User: This is an 87-residue minibinder against an Alistipes protein from the pyridoxamine 5'-phosphate oxidase family. How does it sit?

Target: MERIIQKASELLKRCQAVTFATVNGEGFPRPVPVKTLRTDDALTIWFATGIDSEKVAHIRRNMRTGASFYDRDDSVSLIGHAEVVTDPETLRDMWQPWLEAHFPGGPSDANYCLIKFTPGEGAFCLEGEFVKFRLA

Starting binder: MNFSEFDVENATADEYERFYEALKKSPDSDDLSRYRALFNAARDQIRAIAAEAAASGSGEFTEEQRRSMEFLDQIIGIVVFRMDRRQ

Co-folded model of the target and the binder:
Amino acid sequence: MERIIQKASELLKRCQAVTFATVNGEGFPRPVPVKTLRTDDALTIWFATGIDSEKVAHIRRNMRTGASFYDRDDSVSLIGHAEVVTDPETLRDMWQPWLEAHFPGGPSDANYCLIKFTPGEGAFCLEGEFVKFRLA
Amino acid sequence: MNFSEFDVENATADEYERFYEALKKSPDSDDLSRYRALFNAARDQIRAIAAEAAASGSGEFTEEQRRSMEFLDQIIGIVVFRMDRRQ
């Protein structure tokens, strides 16, 4: 099972981005593309957004979220929970130069925040095999 | 800025850097198809560079490859953020 997670992590790196879904105030899923900043061996996904974004408003109301990514015949679909992270040290640690295009105040820009997605379970279609797997 | 004229597949690291800096300064565009094309091209080029390094005798990235992948990743960051529209 650790090998399926490793293969999923490798796929995630090759995609550079994921589709991330929040639940809006009407209960509909809202999928949007996000650029991954950091992942780990448990498929935790970090990305940046604006504190004033709809994603943040949705997560603050309902932390249940999803993420998916694919390349050719390989795909991963995750459900889990997201949290909004505003800790100044973490914001500085995750900062990338390209974010300046959207957060001109740099790592201390008042609108800059992070989303930490922690998957709880997933469906993995990797190298021709399909597995559903609980991550925690 | 004309993203369709930039040759992602044959650029040097210095050319990726110059394109990244120009993109960073450019205004947002509603032409999502051009952003998607650039995302796909940059992602595919990162994959090509990684495969080239893996096939080398050492398996290590050269400085040119490392810099190219870094700037391609930065380009992807801007492009994905813009495709997210208002986010």

Reply: Binder helix 3 lays V80 against target A17 and P33 to K35, and F81 against target T49, W98, H102 and F103. Helix 1 meets the target's P97 to A101 stretch, while helix 2 reaches Q16, A17 and D71. All structures and binding outcomes here are computed predictions, not measurements.

User: Take each variant against the parent, the best design so far. How does V80→N with F81→Q compare?

Reply: It probably falls far short. The binder gets no reliable pose. Both side chains filled largely nonpolar sites, where amides would likely shed water without finding hydrogen-bond partners.

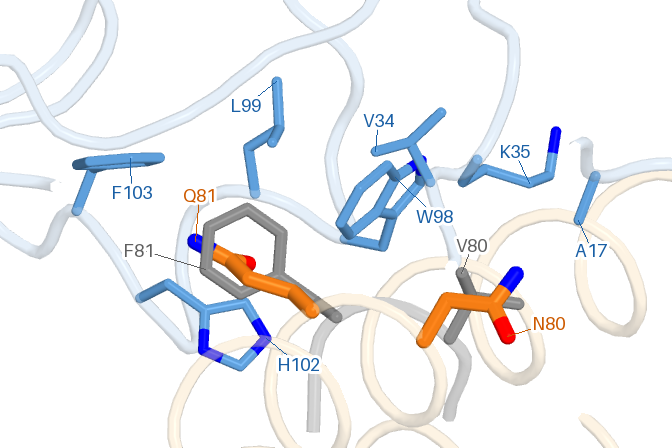
V80→N and F81→Q overlaid on the parent's pose near target V34, W98 and F103, with old side chains gray, new ones orange and target residues blue. In every panel, a dashed line is a polar contact in that particular model; some don't hold up in repeat predictions, and the text doesn't count them.

User: True or false: Y20→M with F81→H changes little.

Reply: False; predicted binding deteriorates. M20 loses the tyrosine's packing on target W98 and its hydrogen bonds to the P97 and W98 backbone. The more polar H81 keeps target W98 and H102 but trades T49 and F103 for A48.

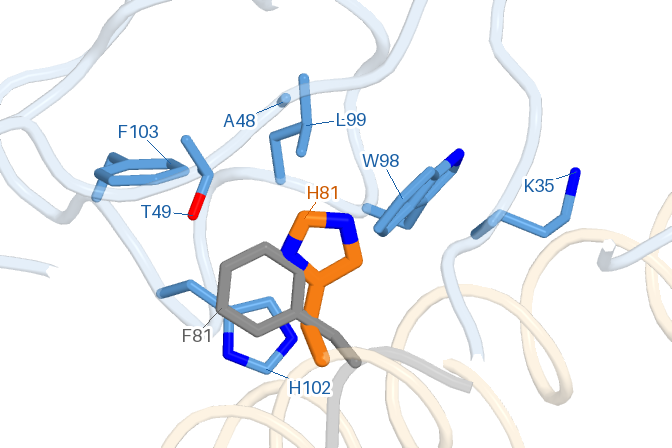
F81→H near target A48, W98 and H102.

User: Is K24→F with R82→L stronger, weaker or unchanged?

Reply: Much weaker, by prediction. No dependable pose emerges. Phenylalanine cannot replace K24's salt bridge to target E100, though R82, despite lacking a steady contact, may also matter.

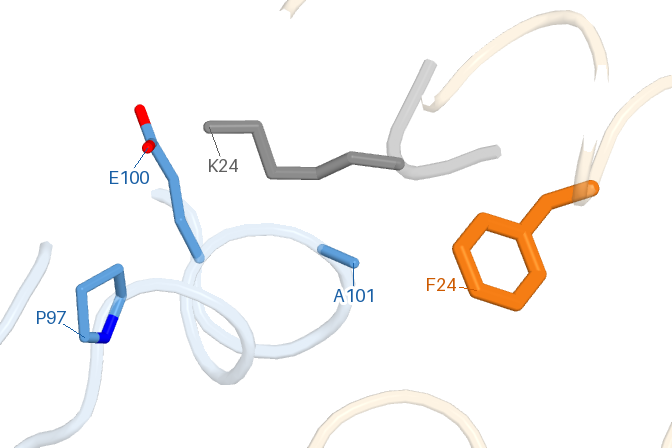
K24→F overlaid on the parent's pose near target E100 and A101.

User: What happens with R47→S and F81→V?

Reply: Predicted binding drops sharply. The placement becomes uncertain. Serine gives up R47's salt bridge to target D71, and valine is probably too short for F81's aromatic pocket.

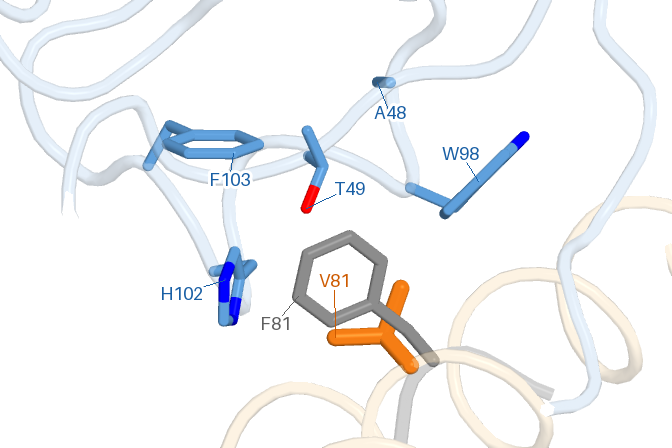
F81→V near target W98, H102 and F103.

User: Evaluate A50→R with D84→S.

Reply: It probably outperforms the parent, so both edits carry forward. R50 brushes target K13, R14 and Q16, where alanine had no steady contact. S84 packs on target P33, giving up the aspartate's V32 contact and K55 salt bridge. A small neutral residue may fit better there, but either edit could be responsible.

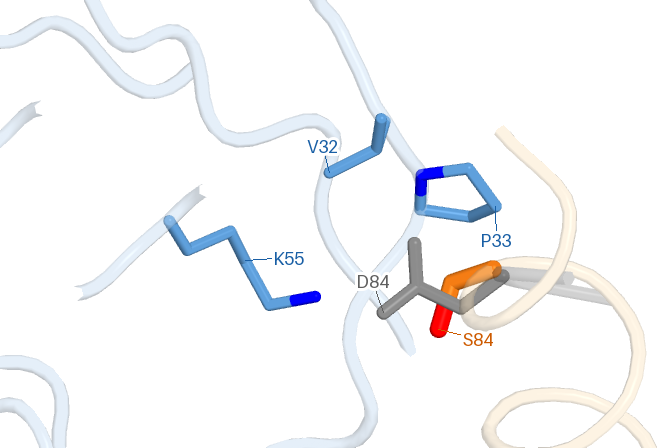
D84→S near target V32, P33 and K55.

User: Is it true that Y20→E, D73→S and F81→L make little difference?

Reply: No; modelled binding worsens. E20 only grazes target W98, and L81 keeps just W98 from the phenylalanine's pocket. S73 hydrogen-bonds to target Q16 and K35 in place of the K35 salt bridge. Binder K24 also loses its bridge to target E100, suggesting wider loosening.

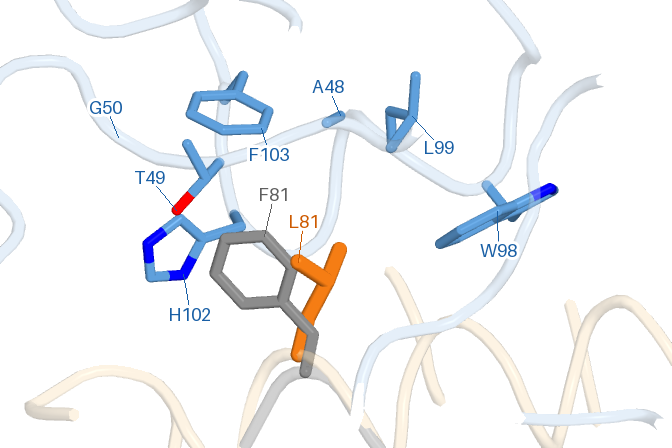
F81→L near target W98, H102 and F103.

User: Where does R43→Y with I78→V land: stronger, weaker or level?

Reply: Weaker, in the prediction. Y43 packs on target Q16, which arginine only skimmed, and hydrogen-bonds to D71. V78 still meets target W98 and A101. These contacts don't explain the decline, though valine may fill the space less snugly.

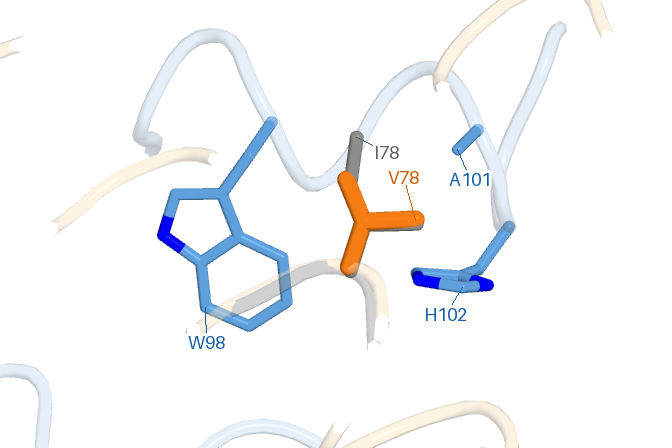
I78→V near target W98 and A101.

User: Suppose I introduce A51→E, V79→A and R86→K?

Reply: Predicted binding increases, and this becomes the parent. E51 in helix 2 gains a salt bridge to target R72, and loop residue K86 newly grazes E54. Position 79 has no steady contact either way, and binder Y20 loses its bond to target P97. The new bridge is a plausible cause, but it is not isolated.

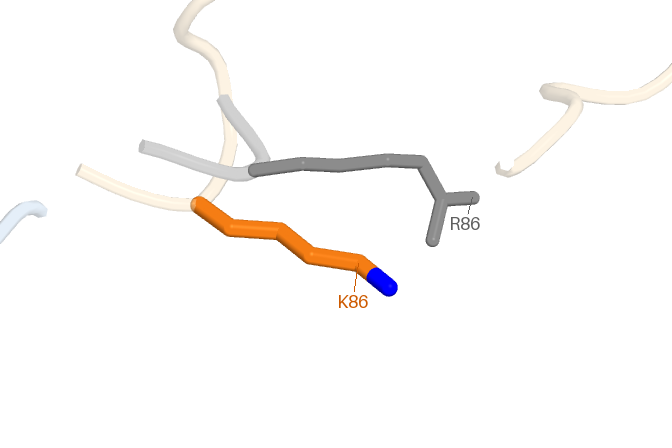
R86→K, with no target residue close enough to draw.

User: How does R50→F with Q87→L measure up?

Reply: It probably does far worse. F50 skims only target R14, losing light contact with K13 and Q16. L87 retains the glutamine's packing on target V32 and backbone bonds to E54 and K55. So little changes that the contacts leave the drop unexplained; exposed hydrophobic groups may be unfavorable.

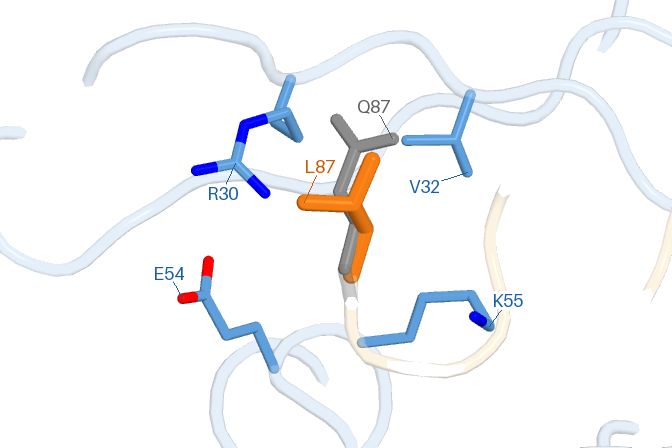
Q87→L near target V32, E54 and K55.

User: True or false: G77→Q with I78→A leaves binding much the same.

Reply: False; predicted binding deteriorates badly. No convincing pose remains. G77 lies close to target K35 and W98, where glutamine may not fit, while alanine removes most of I78's bulk against W98 and A101.

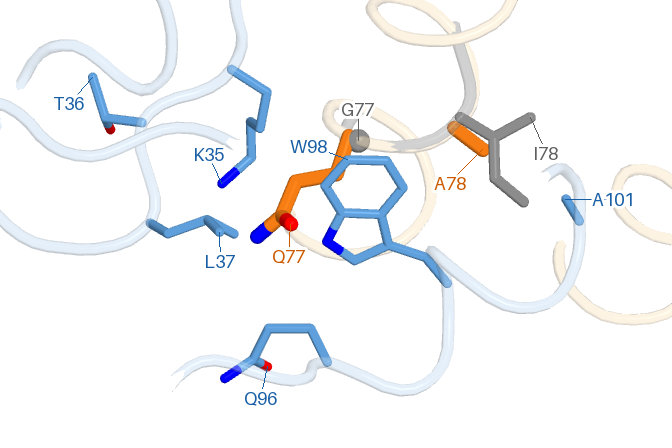
G77→Q and I78→A overlaid on the parent's pose near target K35, W98 and A101.

User: Sort D73→P with G77→A: stronger, weaker or no change?

Reply: A far weaker predicted binder. Its position is again unresolved. Proline removes the salt bridge to target K35 and may distort helix 3, and even a methyl at 77 could crowd the target.

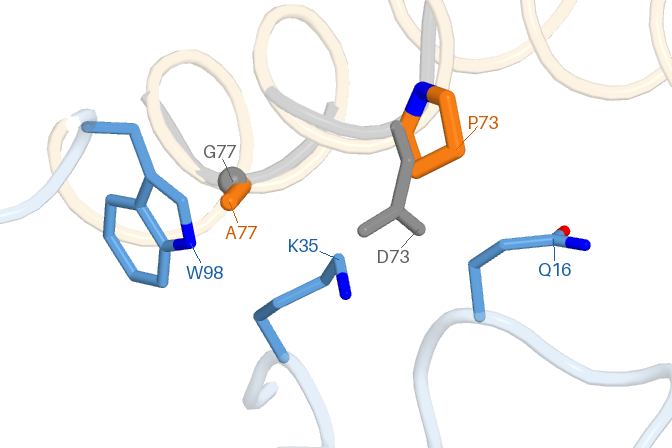
D73→P and G77→A overlaid on the parent's pose near target K35 and W98.

User: What do Y20→F and F39→L do?

Reply: Predicted binding stays about level, so the parent stands. F20 loses the hydrogen bond to target W98 but packs on both P97 and W98, and binder Q74 gains a bond to target Q96. L39 loses contact with target A17. Gains and losses may cancel.

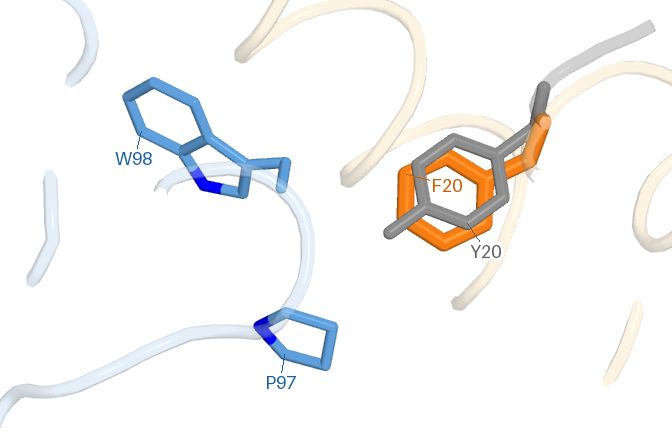
Y20→F near target P97 and W98.

User: Assess Y20→F, Q74→K and R85→L together.

Reply: The variant probably trails the parent by a long way. It has no trustworthy pose. Q74 packed on target P97 and W98 and bonded to the W98 backbone, a fit lysine may not reproduce. R85 only brushed target H102. Since F20 was just tolerated, suspicion falls on the other two.

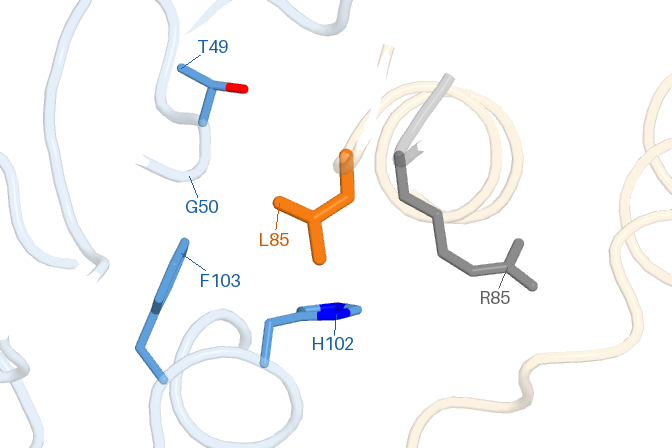
R85→L near target H102 and F103.

User: Is it true that D73→T with Q74→H barely matters?

Reply: No; computed binding falls steeply. The binder finds no clear placement. Threonine cannot form the salt bridge to target K35, and a rigid histidine may miss glutamine's bond to the W98 backbone.

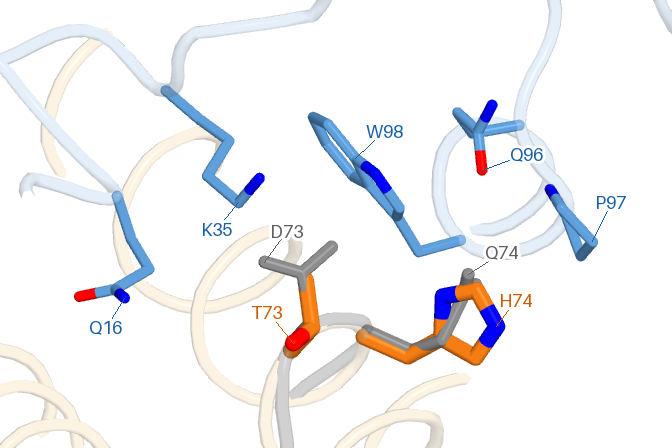
D73→T and Q74→H overlaid on the parent's pose near target K35, P97 and W98.

User: Stronger, weaker or unchanged for K24→Y with Q87→E?

Reply: Weaker, as modelled. Y24 packs on target E100 and A101, but a hydrogen bond replaces the E100 salt bridge. E87 keeps the glutamine's contacts while bringing negative charge near target E54. Either charge change could cost.

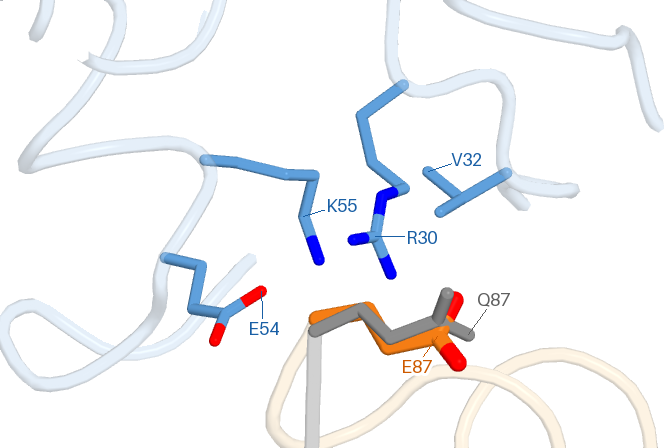
Q87→E near target V32, E54 and K55.

User: What if I make R43→I, I46→M and R85→K?

Reply: Expected binding decreases. I43 packs more fully on target Q16, and M46 keeps that contact. K85 loses the light touch on target H102, and binder V80 loses target A17, perhaps reflecting a shifted fit.

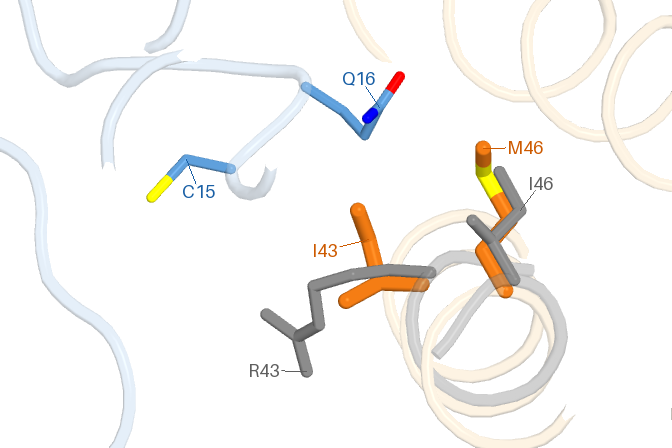
R43→I and I46→M near target C15 and Q16.

User: How does Y20→F with R50→K fare?

Reply: It probably beats the parent, and both edits are kept. F20 again trades its hydrogen bond for packing on target P97 as well as W98, while K50 drops the arginine's glancing contacts. Binder D28 gains a hydrogen bond to target H102, Q74 gains one to Q96, and K24 packs on E100. The ring may seat helix 1 better, though neither edit is tested alone.

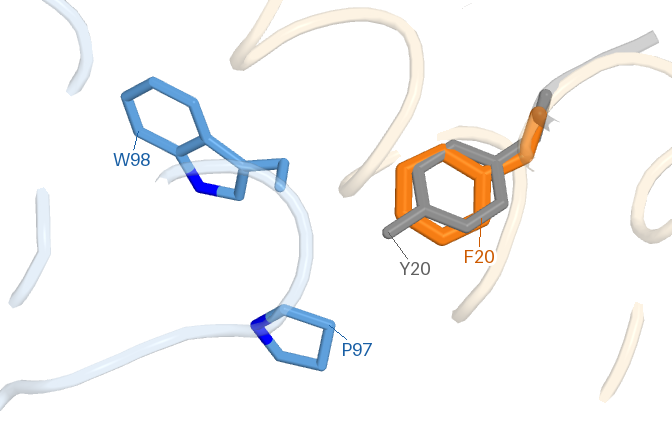
Y20→F near target P97 and W98.

User: Which design is best overall?

Reply: That last variant, predicted to bind far better than the start, with a confidently modelled interface. It carries Y20→F, A50→K, A51→E, V79→A, D84→S and R86→K.

Final binder: MNFSEFDVENATADEYERFFEALKKSPDSDDLSRYRALFNAARDQIRAIKEEAAASGSGEFTEEQRRSMEFLDQIIGIAVFRMSRKQ

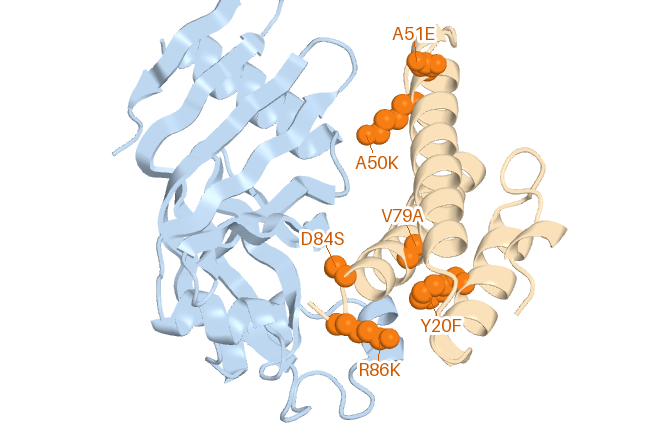
The final complex, target pale blue and binder pale orange, with side chains that differ from the start as orange spheres.

User: What does this target want from a binder?

Reply: The predictions favor a hydrophobic helix 3 face: F81 among target W98, H102 and F103, V80 against P33 to K35, and I78 on W98 and A101. They also favor glycine at binder 77, glutamine at 74, serine at 84 and an aromatic ring at 20. Around these, binder K24, R47, E51 and D73 pair with target E100, D71, R72 and K35 respectively.

Avoid polar or smaller residues at 81, shrinking 78, enlarging 77, removing those charge pairs, or making 50 and 87 hydrophobic together. Because every variant combines edits, each single-position preference remains an inference.